# Nanobody substitutions against a bacterial CBS domain-containing protein

Target, a bacterial CBS domain-containing protein or one domain of it: MERHRANANSVQQRSRPVARLSPDATVTKAARTMYEWGTEAVVIVNGNGEVVGVFTPHDLVAVVSLGLDPARTRLADWIASPRCSTAQHPAGEAWLG

Starting nanobody: EVQLQESGGGLVQAGGSLRLSCAASGSTSSINLWGWYRQAPGKQREVVAVIFRSGGTQYVDSVKGRFTISRDNAKNTVYLQMNSLKPEDTAVYYCNVFYIGGRFATEWGKGTLVTVSS

This is the structural model for those sequences.
């Protein structure tokens, strides 16, 4: 069970899991994932295991505001923007985990 | 600080073609998305076609297969090739761009009028 000053594994286990999606996933999939997991971001990971971007609720607002269809918008298309760089992620350390 | 100028509109008979141009000047290096929008009388402005920096495109269903969006990076210009035009395509067409900060790069311009007669 639990230890109040538990080892590093116990502390890490209380962190929310990091949601990961392929760049080929849609914005709809990202929104659904954030909602279902209760997370503030989805980390975008390519086939090489490299983090290539982060998608946040603010990004979703932008997609909708631009009149884009989230079901037909790939994360790869969106993260080609400098705005989607990992340096802009609000919860920076969590997106690498 | 991006300026956009639409051109290429006009009057055309149904079944005809037009090519719209949107020339961009100013600080264009951060543009992630180029889009064509249109507003018909009594309707809200709607997205027609977009092209991302990645080269990906998206079209509203009513124009898919008839319209093609493309970019010429050397000229900082985006085009909308409109084929098989229908009276329902009659609208003022606008371009805009999106960049860092998650907003349109400029105010909406005057647009270019496309009128398709039956």
């Amino acid at each position: 069970m639990e230890r109040h000053r538990a080892n590093a594994n116990s502390v890490q286990q209380r962190s929310r899991p990091v949601a990961r999606l392929s760049p080929d996933a849609t914005v709809t999939k990202a929104a659904r994932t954030m909602y279902e997991w209760g997370t503030e971001a989805v980390v975008i990971v390519n086939g090489n295991g490299e983090v290539v971007g982060v998608f946040t609720p603010h990004d979703l607002v932008a997609v909708v505001s631009l009149g884009l269809d989230p079901a037909r918008t790939r994360l790869a298309d969106w993260i080609a923007s400098p705005r989607c760089s990992t340096a802009q992620h609000p919860a920076g350390e969590a997106w690498l985990g | 600080e991006v300026q956009l100028q639409e051109s290429g509109g006009g009057l055309v008979q149904a079944g005809g073609s037009l090519r719209l141009s949107c020339a961009a000047s100013g600080s264009t290096s951060s543009i992630n998305l180029w889009g064509w929008y249109r507003q018909a009388p009594g309707k809200q402005r709607e997205v027609v076609a977009v092209i991302f920096r990645s080269g990906g495109t998206q079209y509203v269903d009513s124009v898919k297969g008839r319209f093609t969006i493309s970019r010429d990076n050397a000229k900082n210009t985006v085009y909308l090739q409109m084929n098989s035009l229908k009276p329902e395509d009659t609208a003022v067409y606008y371009c805009n761009v999106f960049y860092i900060g998650g907003r349109f790069a400029t105010e909406w311009g005057k647009g270019t009028l496309v009128t398709v007669s039956s």

The site combines the target's helical residues Leu66, Asp77 and Trp78 with a loop carrying Gly67, Leu68, Asp69, Arg72 and Thr73. The nanobody meets it with all three complementarity-determining regions (CDRs) and part of its framework. Numbering is sequential along each chain and follows no antibody scheme.

All structures and binding effects here are computed, not measured. Each trial modifies the best design so far and is compared with it, and substitutions are carried forward only where stated.

## Trial 1: Phe98Met

Phe98, in the nanobody's CDR3, rests against target Leu66 and Trp78. With methionine in its place, computed binding goes down. Met98 keeps Trp78 but loses Leu66, and binder Asn32 leaves target Ser81. The flexible chain may cover this hydrophobic patch less well, with no new contact to compensate.

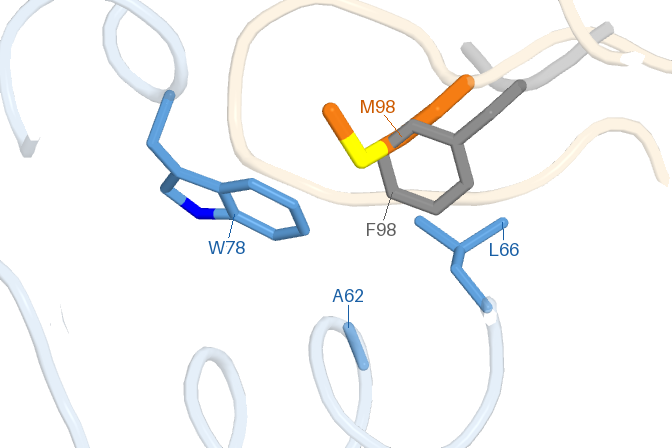
Phe98Met near target Ala62, Leu66 and Trp78, with the old side chain gray, the new one orange and target residues blue. Only one of the repeated predictions is pictured each time, with dashes for its possible hydrogen bonds; the description keeps to bonds found in a majority of the models.

## Trial 2: Ser54Asp

Ser54 in CDR2 hydrogen-bonds to target Asp77. Substituting aspartate is predicted to destabilize the complex severely. The hydrogen bond gives way to a close approach between negative charges, and the nanobody shifts. Binder Asn32 and Gln58 gain hydrogen bonds to the target backbone, but repulsion probably outweighs them.

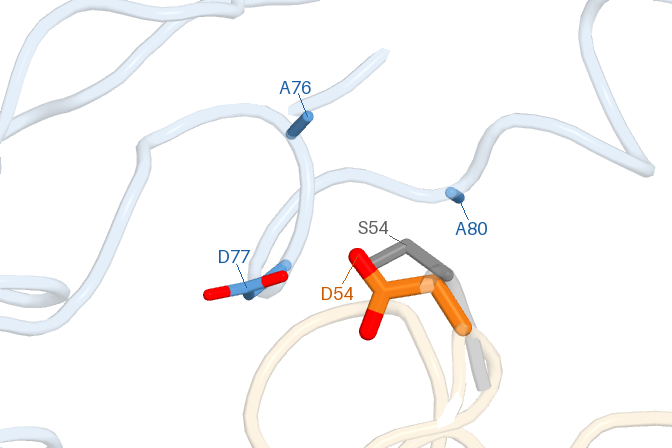
Ser54Asp beside target Ala76, Asp77 and Ala80.

## Trial 3: Phe98Val

Valine replaces the ring that spans target Leu66 and Trp78. Predicted affinity is about the same. Val98 retains only Leu66, but the nanobody settles differently: its Phe104 reaches target Ala62 and Trp78, and its Tyr37 lies against Leu66. These neighbors plausibly make up for the smaller side chain.

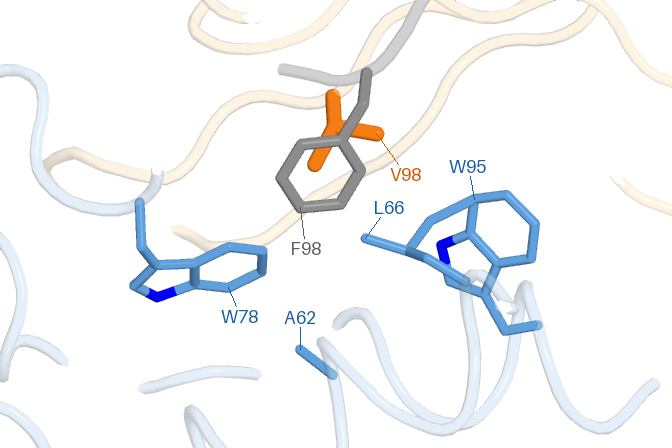
Phe98Val with target Ala62, Leu66 and Trp78.

## Trial 4: Phe98Lys

This substitution puts a long, positively charged side chain where Phe98 meets target Leu66 and Trp78. Computed binding holds roughly steady. In an altered pose, Lys98 lies along Trp78 and hydrogen-bonds to its backbone, as does binder Asn32. Methionine gained no such bonds, which may explain why lysine better tolerates losing Leu66.

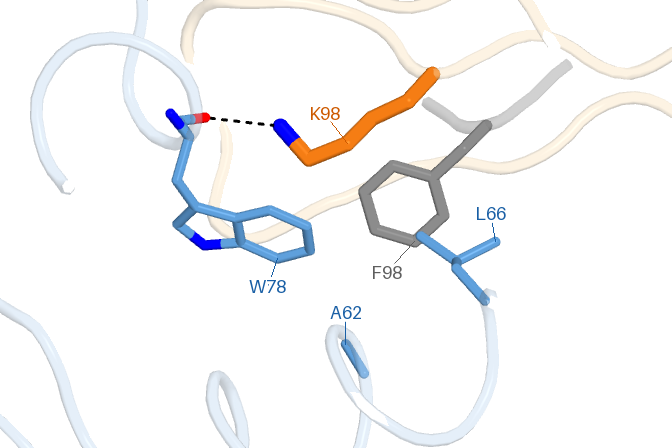
Phe98Lys near target Ala62, Leu66 and Trp78.

## Trial 5: Phe104Gly

Phe104 in CDR3 leans on target Leu66, and glycine removes its side chain entirely. The substitution is predicted to leave binding essentially unchanged. Gly104 makes no lasting contact with the target, suggesting that the ring adds little in this setting.

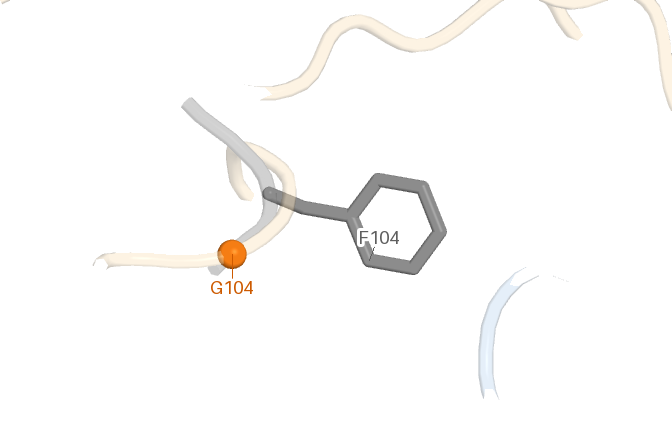
Phe104Gly, with the old binder laid onto the new pose and no target residue close enough to draw.

## Trial 6: Phe52Ser

The CDR2 residue Phe52 sits against target Leu68 and Asp77. When it becomes serine, predicted affinity falls sharply. Ser52 hydrogen-bonds to Asp77 but no longer reaches Leu68. An exposed hydrogen bond, which must compete with water, is probably a poor exchange for a broad ring covering that leucine.

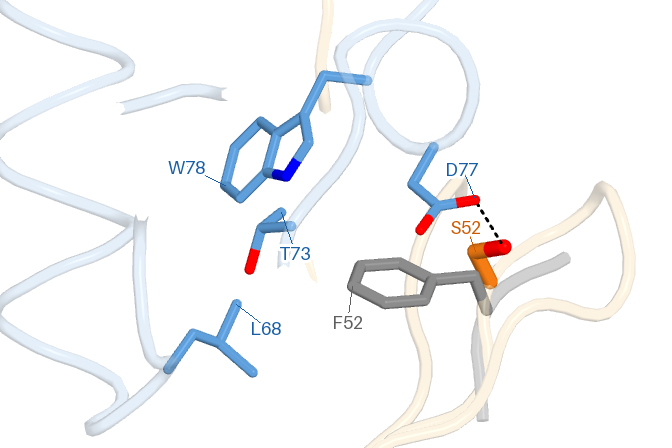
Phe52Ser among target Leu68, Thr73, Asp77 and Trp78.

## Trial 7: Phe104Met

Methionine takes the place of the Phe104 ring next to target Leu66. This is predicted to improve binding, and the variant becomes the best design so far.

Met104 itself has no persistent target contact. The nanobody repositions, and its Asn32 gains a hydrogen bond to the backbone of target Trp78, while its Leu33 and Phe98 lose touch with target Leu68 and Trp78, respectively. The benefit may be indirect, and the contacts do not clearly explain it.

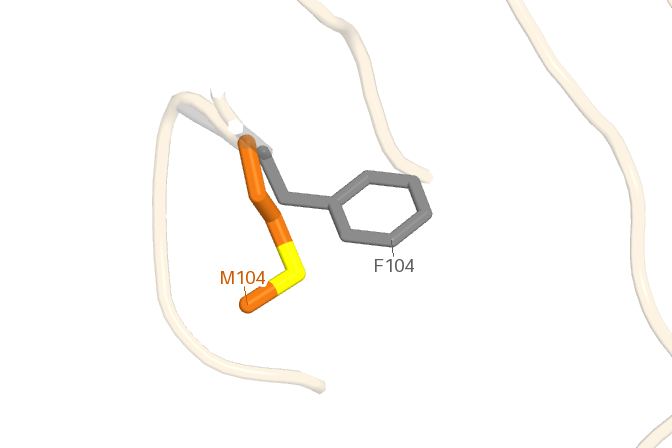
Phe104Met, with the old binder overlaid on the new pose and no target residue near enough to show.

## Trial 8: Gly56Ala and Gly102Glu

Gly56 in CDR2 grazes target Asp77, while Gly102 in CDR3 brushes target Ala62, Leu66 and Trp78. With both replaced, computed binding goes up, and both substitutions join Met104 in the best design so far.

Ala56 still only grazes Asp77, and Glu102 lightly touches target Gln88. As the nanobody moves, its Leu33 regains target Leu68, its Tyr37 settles against Leu66 and its Phe52 extends to Thr73. Replacing glycines restricts backbone freedom, which could favor this fit, but the trial cannot credit either substitution alone.

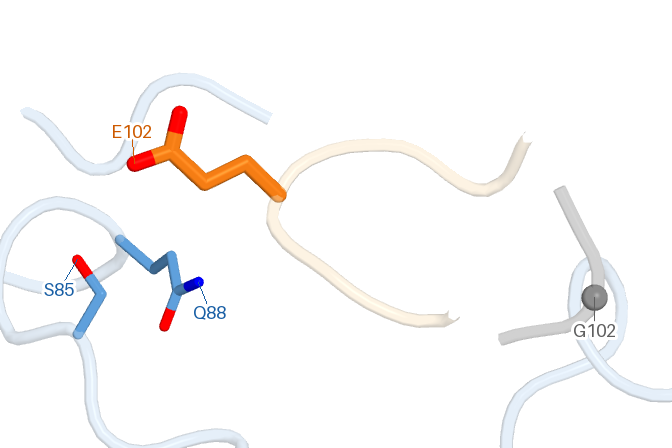
Gly102Glu near target Ser85 and Gln88, with the old binder laid onto the new pose.

## Trial 9: Phe52Arg and Ser54Asn

Binder Phe52 now covers target Leu68, Thr73 and Asp77, and Ser54 hydrogen-bonds to Asp77. Introducing arginine and asparagine together is predicted to impair binding greatly. The variant cannot be placed reliably on the target, so its contacts are unknown. Losing the ring is a plausible cause, given trial 6, although Asn54 may contribute.

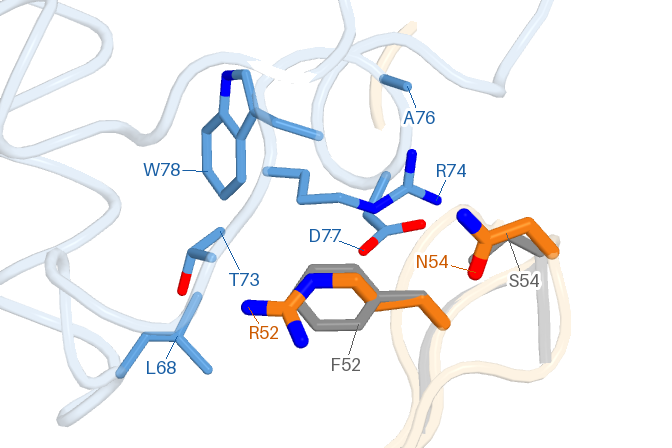
Phe52Arg and Ser54Asn, laid onto the earlier design's pose, near target Leu68, Thr73, Asp77 and Trp78.

## Trial 10: Met104Ile

In the best design so far, Met104 lies against target His58 and Asp59. Predicted affinity falls with isoleucine here. Ile104 merely brushes target Leu66, and in the shifted complex binder Phe98 loses target Ala62 and Trp78. Branching close to the backbone may disturb how CDR3 sits.

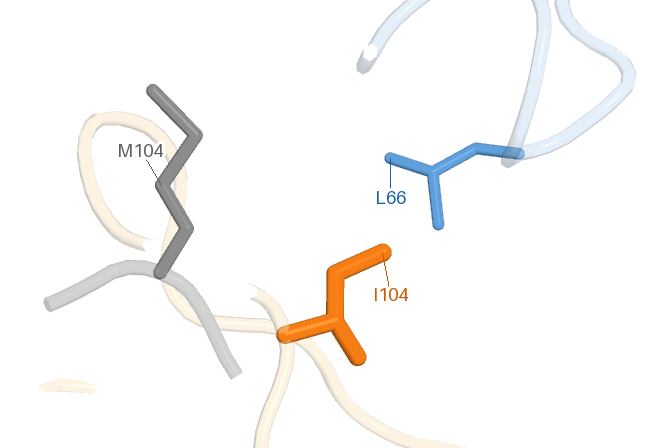
Met104Ile near target Leu66, with the old binder overlaid on the new pose.

## Trial 11: Glu102Gly and Met104Phe

Both CDR3 positions return to their starting residues, replacing Glu102 at the edge of target Gln88 and Met104 against target His58 and Asp59. The pair is predicted to destabilize the complex. The nanobody moves, Phe104 returns to target Leu66, and binder Asn32 and Ile100 lose target Ser81 and Trp78, respectively. Those losses may account for the decline, but this comparison does not separate the substitutions.

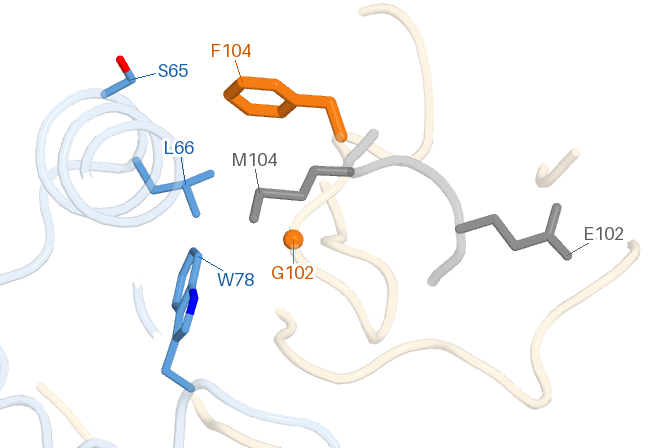
Glu102Gly and Met104Phe near target Ser65, Leu66 and Trp78, with the old binder laid onto the new pose.

## Trial 12: Phe52Lys

Lysine alone replaces the ring covering target Leu68, Thr73 and Asp77. Computed binding goes down steeply, and no dependable bound arrangement emerges. A positive charge might seem suited to Asp77, but as with serine and arginine, the missing hydrophobic face probably matters more.

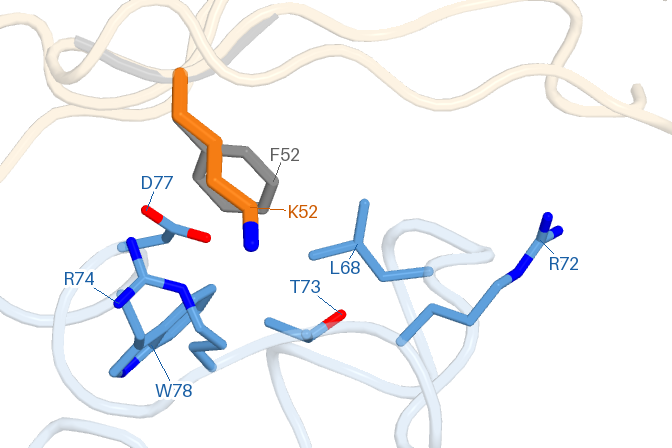
Phe52Lys, laid onto the earlier design's pose, among target Leu68, Arg72, Thr73 and Asp77.

## Trial 13: Met104Phe

Met104, against target His58 and Asp59, reverts to phenylalanine while Glu102 stays. Predicted affinity is little changed. Phe104 contacts His58 and target Ala62, so methionine's earlier advantage appears to depend on context. This variant differs from that of trial 11 only at position 102, which suggests that glutamate serves better than glycine there, perhaps by shaping the loop.

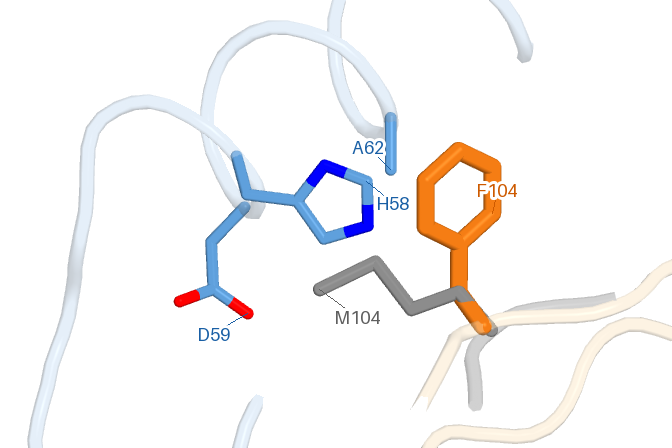
Met104Phe beside target His58, Asp59 and Ala62.

## Trial 14: Phe98Val and Ile100Thr

In CDR3, Phe98 contacts target Ala62, Leu66 and Trp78, and Ile100 also rests on Trp78. Exchanging them for valine and threonine is predicted to leave the complex about as stable. Val98 keeps only Leu66, while Thr100 stays against Trp78 and hydrogen-bonds to its backbone. Binder Phe52 and Met104 also reach Trp78, so neighbors again seem to compensate.

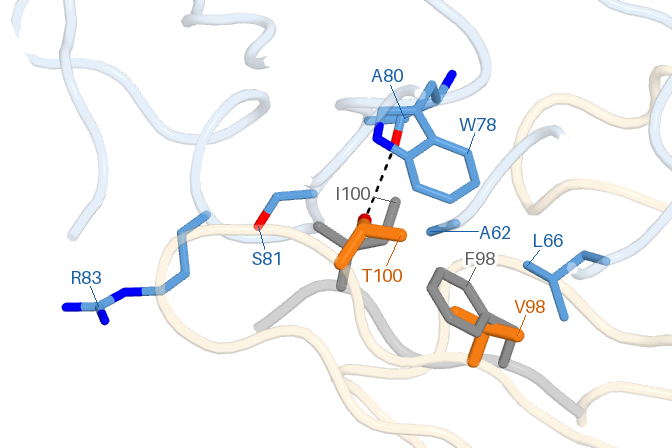
Phe98Val and Ile100Thr near target Ala62, Leu66, Trp78 and Ala80.

## Trial 15: Gly101Glu

Gly101 in CDR3 has no consistent contact with the target. Placing glutamate here is predicted to impair binding. Glu101 only skims target Arg83, forming no salt bridge, and the nanobody's Met104 comes away from target His58 and Asp59 as the pose changes. The loop may need glycine's flexibility at this position.

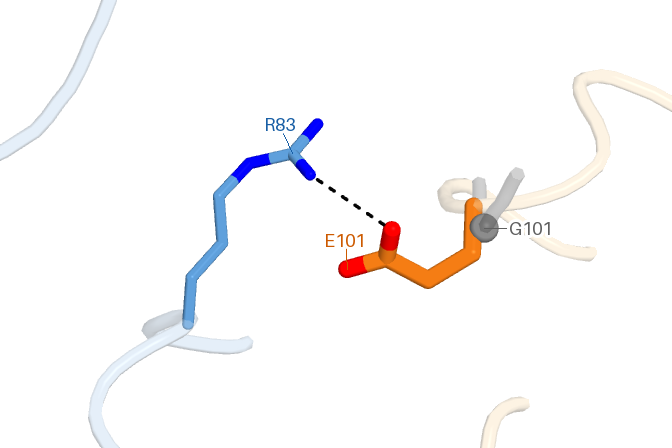
Gly101Glu near target Arg83, with the old binder overlaid on the new pose.

## Trial 16: Asn32Gln and Phe98Ile

Asn32 in CDR1 hydrogen-bonds to the backbone of target Trp78 and touches Ser81, while binder Phe98 spans target Ala62, Leu66 and Trp78. With glutamine and isoleucine substituted, predicted affinity falls markedly. Gln32 keeps Ser81 but loses the hydrogen bond, Ile98 keeps only Leu66, and binder Met104 leaves target Asp59. Loosening the hold on Trp78 from both positions may be the cause, though neither substitution is isolated.

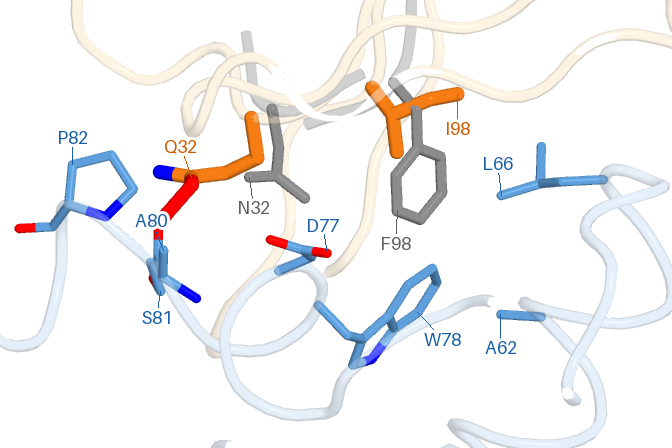
Asn32Gln and Phe98Ile near target Ala62, Leu66, Trp78 and Ser81.

## Trial 17: Ile100Leu and Thr106Ile

Ile100 rests on target Trp78, and Thr106, also in CDR3, lies at the fringe of target Leu66. With leucine and isoleucine in these places, computed binding stays about level. Leu100 keeps Trp78, Ile106 meets Leu66 more fully, and binder Phe52 and Ala56 gain contact with target Trp78 and Asp77, respectively. Extra contact may add little around residues that are already well covered.

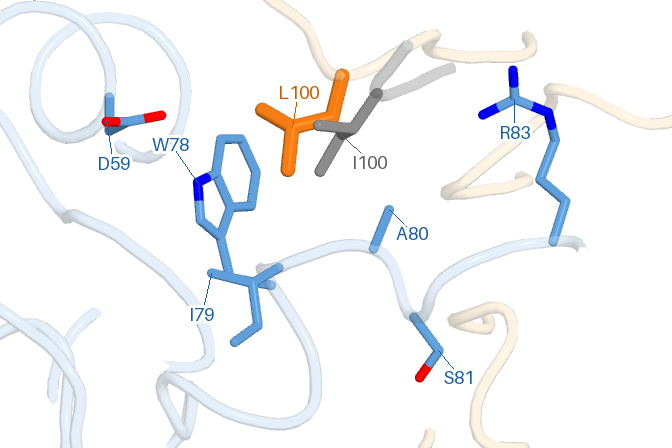
Ile100Leu near target Trp78, Ile79, Ala80 and Ser81.

## Trial 18: Val50Thr and Phe52Val

Val50 and Phe52 in CDR2 both contact target Leu68, with the ring also covering Thr73 and Asp77. Changing them to threonine and valine is predicted to destabilize the complex strongly, and the variant has no reliable placement on the target. One position becomes more polar and the other smaller, so either or both could expose Leu68.

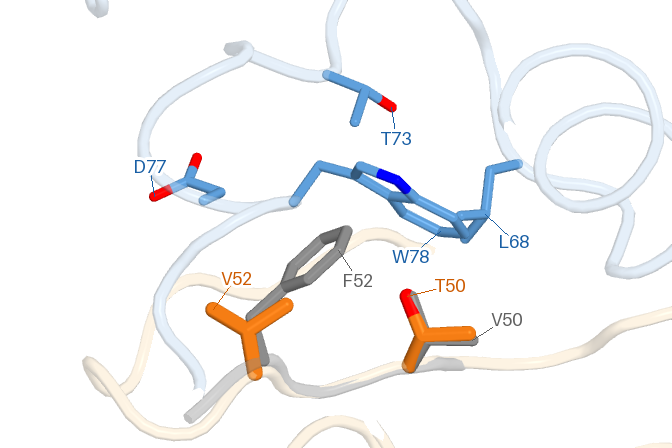
Val50Thr and Phe52Val, laid onto the earlier design's pose, near target Leu68, Thr73, Asp77 and Trp78.

## The best design overall

The design from trial 8 carries Gly56Ala, Gly102Glu and Phe104Met. It is predicted to bind better than the starting nanobody, and its interface is modelled with confidence.

Final nanobody: EVQLQESGGGLVQAGGSLRLSCAASGSTSSINLWGWYRQAPGKQREVVAVIFRSGATQYVDSVKGRFTISRDNAKNTVYLQMNSLKPEDTAVYYCNVFYIGERMATEWGKGTLVTVSS

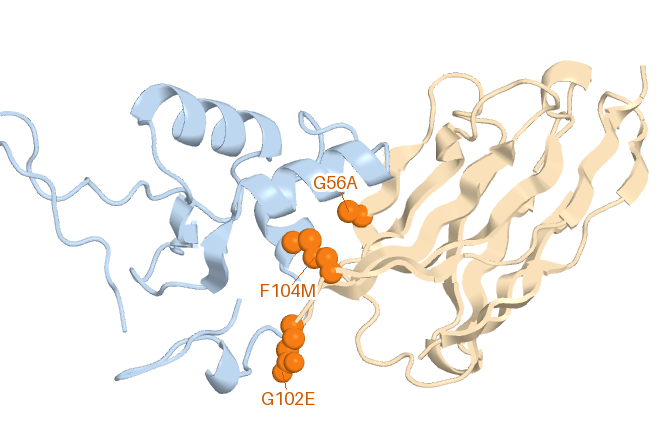
The final complex, with the target pale blue, the binder pale orange and side chains that differ from the start as orange spheres.

## What the predictions favor

The predictions favor a hydrophobic cover over target Leu68, supplied by binder Leu33, Val50 and Phe52. Every variant lacking that phenylalanine has much weaker predicted binding. Beside it, target Asp77 suits a small, neutral hydrogen-bond donor such as binder Ser54. Binder Tyr37 and Gln58 add hydrogen bonds to the target backbone at Leu66 and Asp69, respectively, though neither is varied here.

The patch around target Leu66 and Trp78 is more accommodating. Phenylalanine at binder position 98 fits it, while valine or lysine is tolerated, apparently when other contacts compensate. Binder Asn32, which reaches the Trp78 backbone, appears worth keeping. In CDR3, the predictions favor Gly101, Glu102 and either methionine or phenylalanine at 104, probably in part for how they position the loop. Ala56 accompanies an improvement but has no demonstrated benefit of its own.

The changes to avoid, by these predictions, are small or charged residues at binder position 52, a negative charge facing target Asp77, methionine at 98, glutamate at 101, isoleucine at 104, and Gln32 combined with Ile98.